# Fitting a nanobody to RidA

This site on the bacterial enamine deaminase RidA poses a mixed chemical problem. Its helices and loops place aromatic rings among acidic and other polar groups, so a binder must cover nonpolar surface while compensating any polar group it shields from water.

Target sequence: MERIGTREIAGARAAEAVATEDLIFFSGITAKDTSLSAADQTSWCLQRLDQLLEQLGEDQGSVLMIHIWLSDMRYFGAMNKAWNHWIDKENPPARTCVSGELHRPDILVEVVATAARTAGTEGR

Starting nanobody: EVQLLESGGGEVQPGGSLRLSCAASGFKFRYRYFSWYRQAPGKQREWVSYISRGGITDYAESVKGRFTISRDNAKNTLYLQMSSLRAEDTAVYYCAKTEFLITDNGIRPFPDVWGQGTLVTVKP

The predicted pose of the binder on its target:
């Protein structure tokens, strides 16, 4: 069991990612600058996911599922614009998108990912 | 070893065409972003074109409509199709692996690996 980025955040201890032998679970990702547009908040989240994946020796191809939370469905088009810039169209993950009240009012997008762990399985 | 190797440069008459290639090795080409830059004698290196993972492209205004960037993920190769060439297109052309820096204030692209360059000369 491997944990990345374990720290105290606003009185709660959490990891940015937890990996087993087979799976990686990422904490929800939100952009640090919440004055950004929904497209840019989405791009920030997706690029942060890339960084975390790289730390674990993975890439977008290992992502199995992405849950996208929007503060309002009016941002769906802007989120998709950022998604389409980021996505490998030949090997996309499963995806859901829902809306809900996020933990601060100016957070427009939260990205929650689960990935496979493929390091050491090359050649299967 | 991460490498980018350009080819396809040469001399061409005004109005002519060339296709540049950029062969990549040492990383998973499919999950990276790429750009072409050029540097004319005595001038700063300037951005020419960009392609995302999903094939979304962008171009400098000076080449728009004349140049086409493309990628072949199966061959790990980036291309620049140049047509309607002009004397001001004379330059050393570089391919670059483009990363995105995430900051507290946003996202900004930067080239982190460069090829050696290939010379394109458009005769007067």
């Amino acid at each position: 069991m491997e944990r990345i980025g374990t720290r105290e955040i606003a009185g709660a201890r959490a990891a940015e990612a937890v990996a087993t032998e087979d799976l990686i679970f990422f904490s929800g990702i939100t952009a640090k600058d919440t004055s950004l547009s929904a497209a840019d908040q989405t791009s920030w989240c997706l690029q942060r996911l890339d960084q975390l994946l790289e730390q674990l020796g993975e890439d977008q191809g290992s992502v199995l599922m992405i849950h996208i939370w929007l503060s309002d469905m009016r941002y769906f088009g802007a989120m998709n614009k950022a998604w389409n810039h980021w996505i490998d169209k030949e090997n996309p993950p499963a995806r859901t998108c829902v809306s809900g009240e996020l933990h601060r009012p100016d957070i427009l997008v939260e990205v929650v990912a689960t990935a496979a762990r493929t390091a050491g399985t090359e050649g299967r | 070893e991460v490498q980018l190797l350009e080819s396809g440069g040469g001399e061409v008459q005004p109005g002519g065409s060339l296709r540049l290639s950029c062969a990549a090795s040492g990383f998973k080409f499919r999950y990276r972003y790429f750009s072409w830059y050029r540097q004319a004698p005595g001038k700063q290196r300037e951005w020419v074109s960009y392609i995302s993972r999903g094939g979304i492209t962008d171009y400098a205004e000076s080449v728009k409509g004349r140049f086409t960037i493309s990628r072949d993920n199966a061959k790990n190769t980036l291309y620049l199709q140049m047509s309607s060439l002009r004397a001001e297109d004379t330059a050393v052309y570089y391919c670059a692996k483009t990363e995105f820096l995430i900051t507290d204030n946003g996202i900004r692209p930067f080239p982190d690996v460069w090829g050696q360059g290939t010379l394109v000369t458009v005769k007067p």

Numbering runs sequentially along each chain, without an antibody scheme. Each candidate makes substitutions in the working design, the best nanobody so far. All structures, gains, losses and neutral effects are computed estimates, not measurements.

## 1. Y31F and S52E

Should we worry that Y31F with S52E might wreck binding?

Result: Yes, predicted binding worsens greatly. Binder Y31 rests against target D59, Q60, G61 and D88, while binder S52 hydrogen-bonds to the backbone of target H85. The candidate cannot be placed reliably, and either the lost tyrosine hydroxyl or the bulkier, charged glutamate could be responsible.

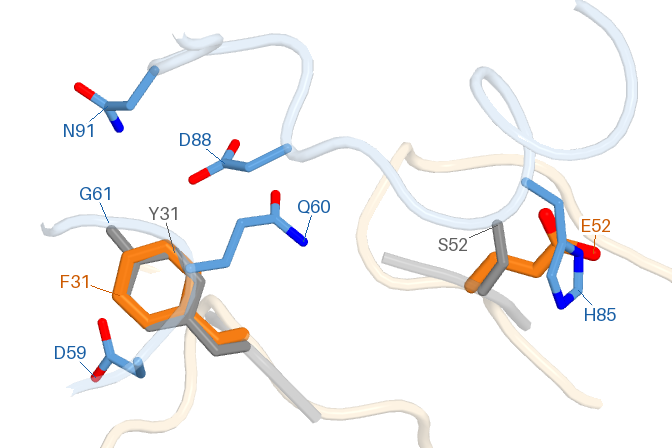
Y31F and S52E near target D59, H85 and D88, with old side chains gray, new ones orange and target residues blue. The close-ups each come from a single predicted structure, whose polar contacts are dashed; the text counts only contacts that most of the models share.

## 2. Y31N and I56D

Do Y31N and I56D favour or disfavour complex formation?

Result: It is strongly disfavoured in the prediction, with no dependable pose. Asparagine removes the ring, and aspartate puts charge where isoleucine covers target N84 and H85. Both may cost packing.

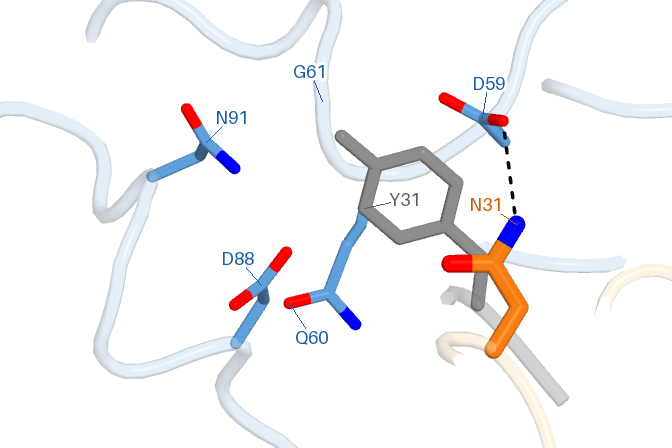
Y31N near target D59, Q60, G61 and D88.

## 3. Y31R and T103E

How do Y31R and T103E alter recognition of the target?

Result: Predicted recognition worsens. Arginine might seem suited to target D59 and D88, but the pair gives no trustworthy placement. Glutamate replaces a threonine whose backbone hydrogen-bonds to target W44, so either substitution could contribute.

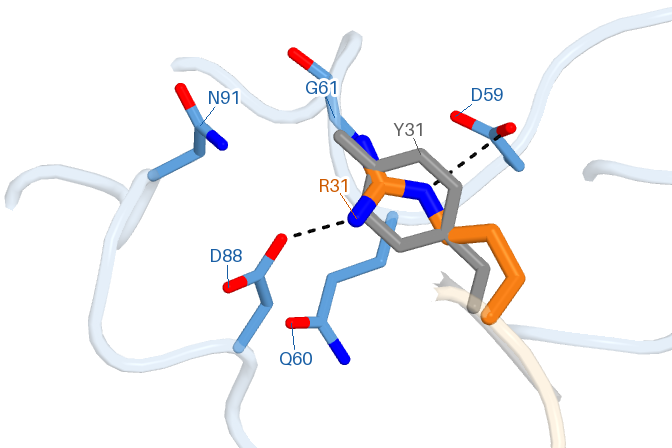
Y31R near target D59, Q60 and D88.

## 4. R53T

Is there reason to fear that R53T harms binding?

Result: Yes, binding is predicted to weaken. Binder R53 forms a salt bridge with target D50, lies against target W86 and hydrogen-bonds to its backbone. The new contacts are uncertain, but short, neutral threonine probably cannot do the same work.

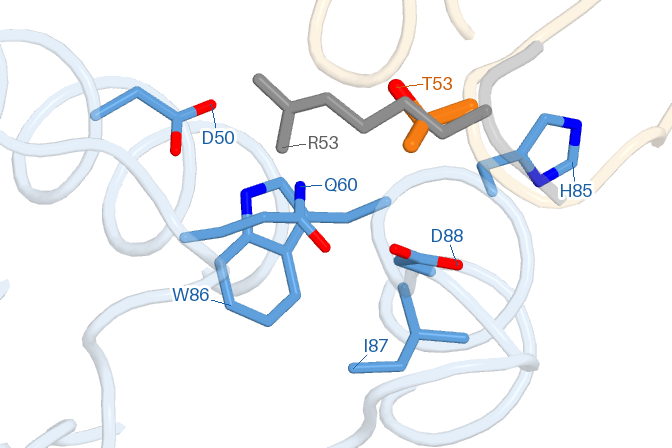
R53T near target D50 and W86.

## 5. S52G and N105D

Is complex formation favoured or disfavoured by S52G with N105D?

Result: Strongly disfavoured, as modelled, leaving the pose unresolved. Glycine removes the side chain beside target H85 and may loosen the binder's CDR2 loop. Binder N105 only grazes target D33 and L36, though added negative charge there could also hurt.

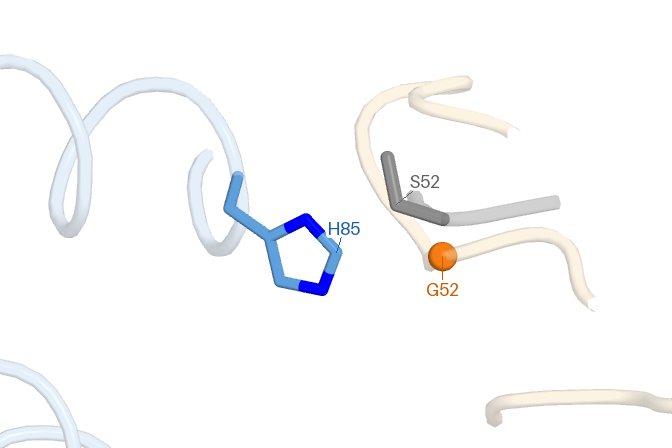
S52G beside target H85.

## 6. Y33W and S52D

What do Y33W and S52D do to recognition?

Result: Computed recognition falls sharply. Binder Y33 hydrogen-bonds to target Q47 and, like binder S52, touches target H85. Larger replacements may crowd that histidine, although no reliable structure shows this.

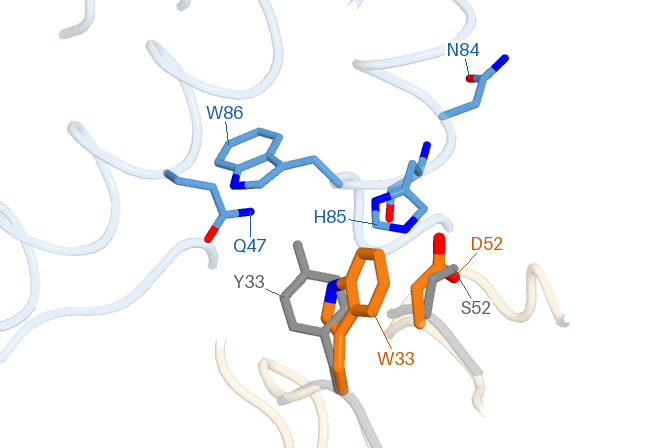
Y33W and S52D laid onto the earlier pose, near target Q47 and H85.

## 7. Y33T

Should we worry that Y33T undermines binding?

Result: Yes, predicted binding is far worse, and the placement becomes uncertain. Threonine is probably too short to replace tyrosine's contacts with target Q47 and H85.

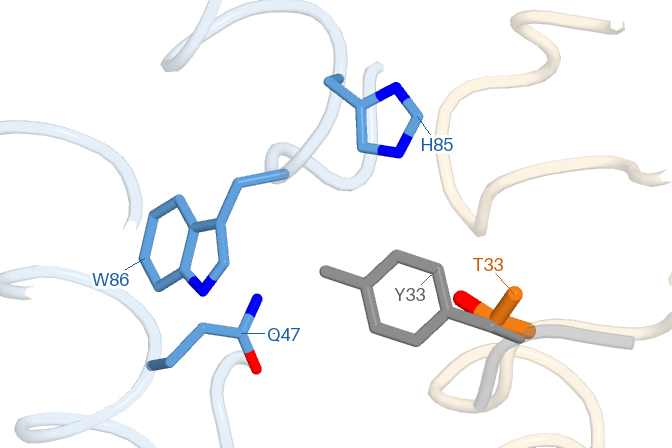
Y33T near target Q47, H85 and W86.

## 8. S52K and G106P

Do S52K and G106P help or hinder complex formation?

Result: They are predicted to hinder it greatly, and no convincing pose emerges. Lysine may not fit serine's space beside target H85. Proline may distort the binder's CDR3 loop, where glycine brushes target L36 and W44.

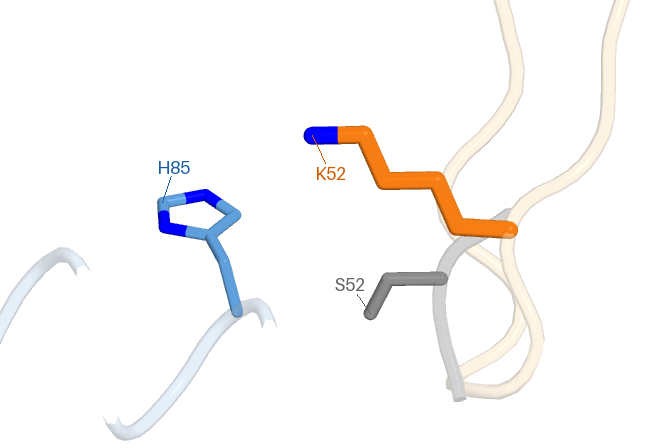
S52K beside target H85.

## 9. R30G and Y31T

How does recognition respond to R30G with Y31T?

Result: It deteriorates severely in the prediction. The pair removes the arginine that forms salt bridges with target D88 and E90, along with the neighbouring ring. The new geometry is uncertain, and the effects cannot be separated.

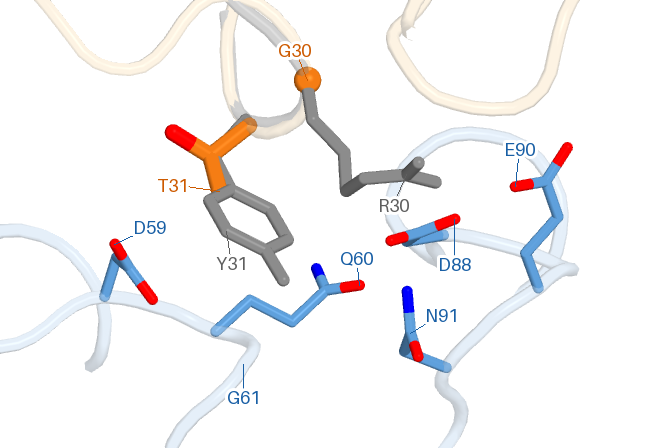
R30G and Y31T laid onto the earlier pose, near target D59, D88 and E90.

## 10. F34Y and I102L

Should we fear that F34Y with I102L spoils binding?

Result: No, predicted binding improves, and both enter the working design. Leucine keeps isoleucine's contacts with target W44, Q47, R48 and Q51, while neither ring at binder position 34 steadily touches the target. Binder R53 gains packing against target I87, and binder I107 loses it against target S43. These shifts do not clearly explain the gain.

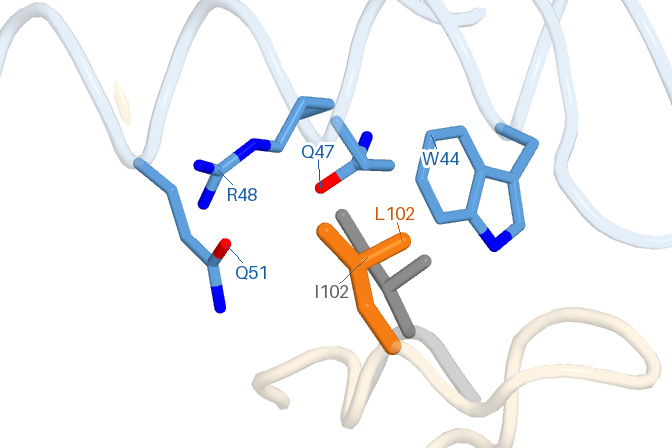
I102L near target W44, Q47, R48 and Q51.

## 11. S52T

Is complex formation favoured or disfavoured by S52T?

Result: Strongly disfavoured, by prediction. Threonine keeps a hydroxyl and adds only a methyl group, yet no reliable pose remains. This suggests that serine's fit against target H85 leaves little room for branching.

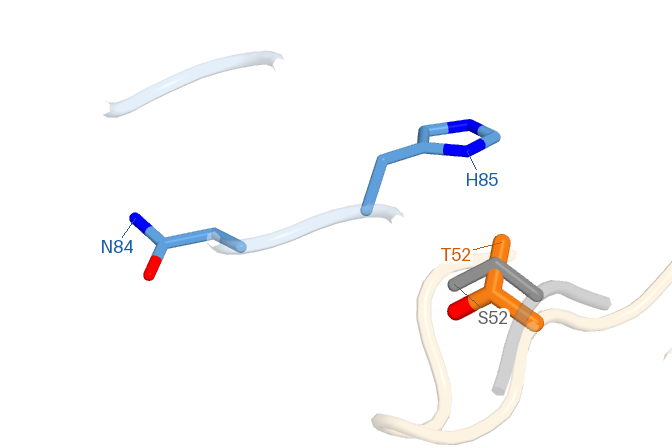
S52T near target N84 and H85.

## 12. N105Y

How does N105Y alter recognition?

Result: Predicted recognition is essentially unchanged, and the working design keeps asparagine. Both side chains merely skim target D33 and L36, so the ring apparently finds little to grip.

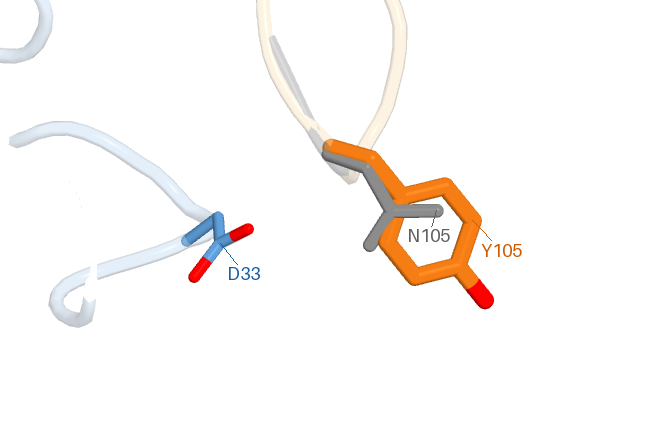
N105Y near target D33.

## 13. R53Y and L102F

Should we worry that R53Y with L102F damages binding?

Result: Yes, expected binding drops steeply, with no settled placement. Tyrosine cannot reproduce arginine's salt bridge to target D50, and phenylalanine may crowd leucine's spot by target W44 and Q47.

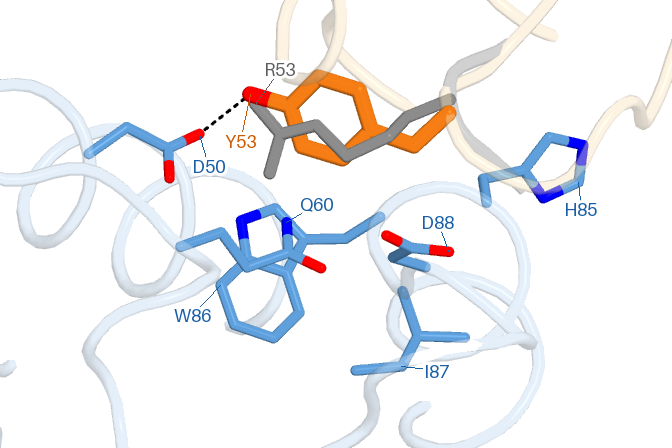
R53Y near target D50, W86 and I87.

## 14. T103F

Does T103F favour or disfavour complex formation?

Result: Formation is predicted to be favoured, and T103F joins the working design. The pose shifts, and this residue's backbone hydrogen bond moves from target W44 to D40. The new ring settles against target A39, S43, K81, A82 and H85.

Burying that surface plausibly outweighs the losses, which include hydrogen bonds from binder Y33 to target Q47 and from binder R53 to target W86. Binder Y33 also gains packing against target W86, and binder R53 gains a backbone hydrogen bond with target H85.

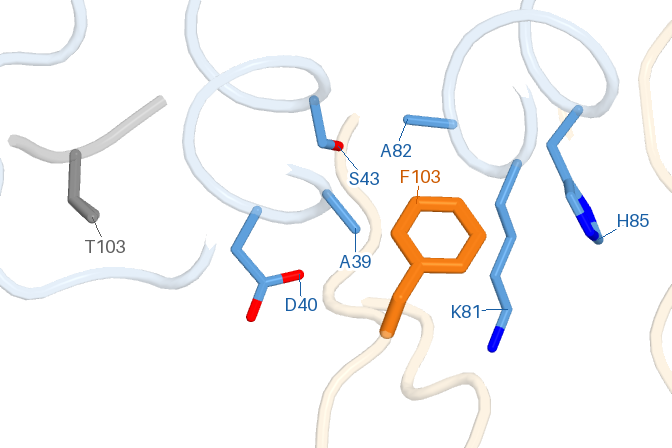
T103F near target A39, D40, A82 and H85, with the old binder laid onto the new pose.

## 15. F100N and F103R

How do F100N and F103R change recognition?

Result: Modelled recognition becomes far worse. Binder F100 covers target S43, W44 and Q47, whereas asparagine only grazes Q47. Arginine keeps the backbone hydrogen bond to target D40 but loses the ring's packing, and binder L101 loses its bond to target S43. Reduced nonpolar burial is a likely cause.

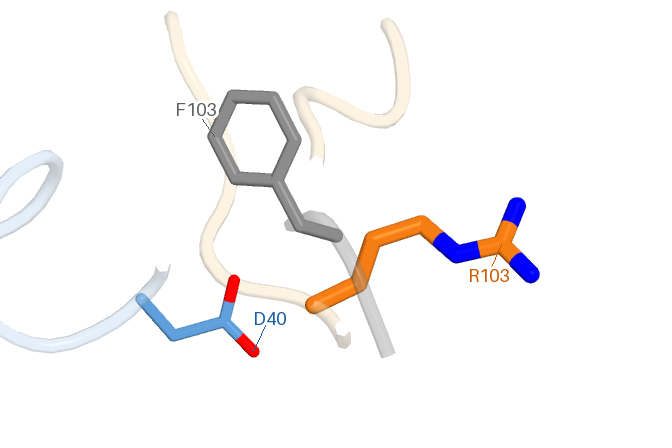
F103R near target D40, with the old binder laid onto the new pose.

## 16. R32S and T98I

Is there reason to worry that R32S with T98I weakens binding?

Result: No, binding is predicted to improve, and both are carried forward. Binder R32 brushes target E54, while serine makes no lasting contact, nor does either residue at binder position 98. Binder R53 regains its hydrogen bond to the backbone of target W86, so the benefit may be indirect, through loop shape.

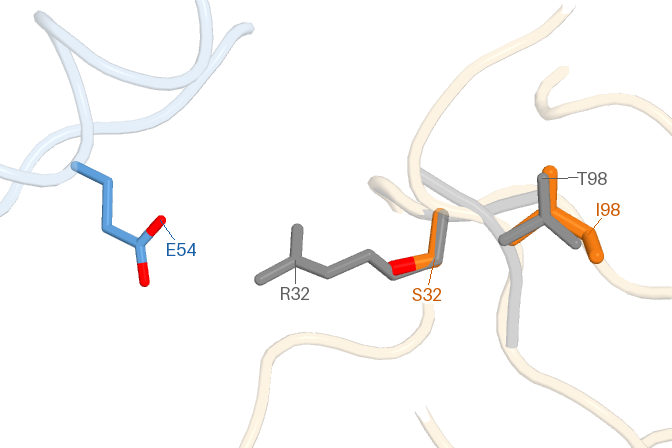
R32S and T98I, shown with target E54.

## 17. R30G and E99L

Is complex formation favoured or disfavoured by R30G with E99L?

Result: Heavily disfavoured, as computed. Glycine gives up arginine's salt bridges to target D88 and E90, while binder position 99 stays marginal, near target Q47. The lost charge pairing is the likelier cause, though it is not tested alone.

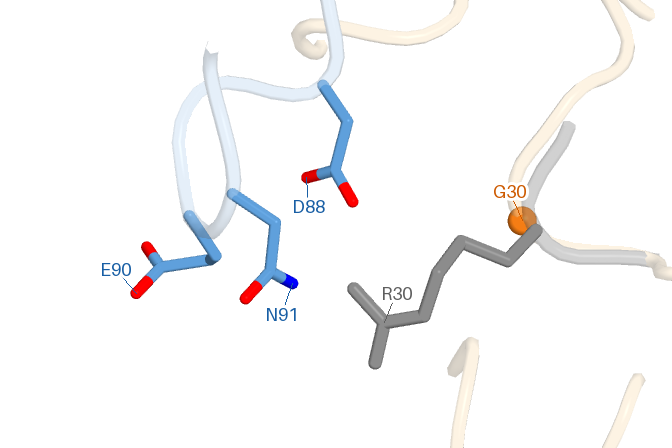
R30G near target D88, E90 and N91.

## 18. Y33T

How does Y33T alter recognition in the current working design?

Result: Predicted recognition worsens, so tyrosine stays. Its ring lies against target H85 and W86, whereas threonine scarcely reaches H85. Binder R53 also loses its backbone bond with that histidine. Since tyrosine no longer bonds to target Q47 in this pose, the ring itself appears to matter.

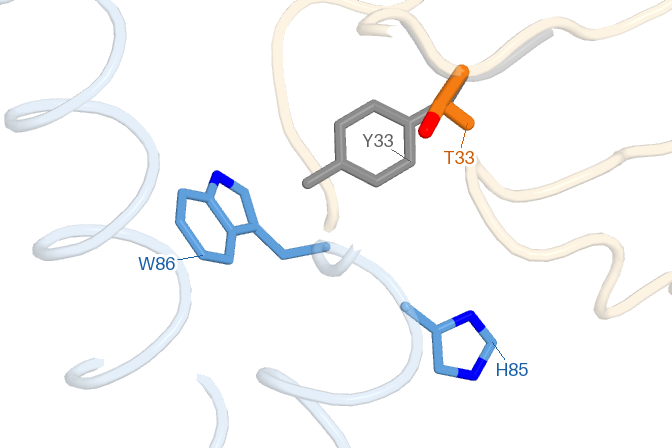
Y33T near target H85 and W86.

## What this target wants

Candidate 16 is the best overall, with predicted binding far better than the start. It carries R32S, F34Y, T98I, I102L and T103F.

Final sequence: EVQLLESGGGEVQPGGSLRLSCAASGFKFRYSYYSWYRQAPGKQREWVSYISRGGITDYAESVKGRFTISRDNAKNTLYLQMSSLRAEDTAVYYCAKIEFLLFDNGIRPFPDVWGQGTLVTVKP

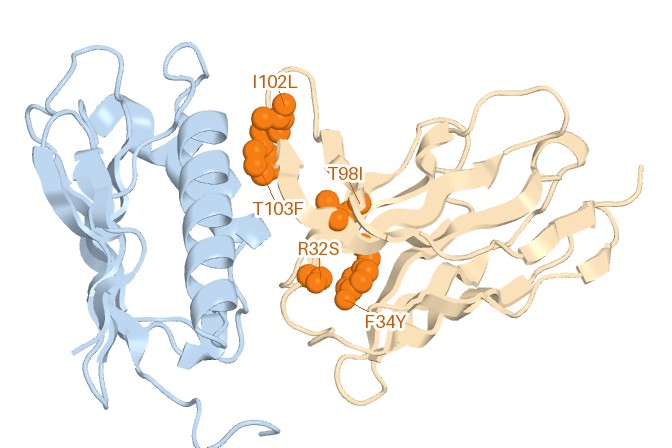
The final complex, with the target pale blue, the binder pale orange and side chains that differ from the start as orange spheres.

The predictions favour surrounding target H85 with aromatic and nonpolar side chains, here binder Y33, Y50, I56, F103 and I107, with serine at binder position 52. They also favour a ring at binder position 100 against target S43, W44 and Q47, and tyrosine at binder position 31 against target D59 to G61. Positive side chains meet the acids: binder K28 pairs with target D59, binder R30 with target D88 and E90, and binder R53 with target D50.

The predictions argue against shrinking the contacting rings, removing those arginines or replacing binder S52, even with threonine. The evidence is most direct at binder positions 33, 52, 53 and 103, where single substitutions isolate the effect. The other preferences rest on paired substitutions or on modelled contacts alone.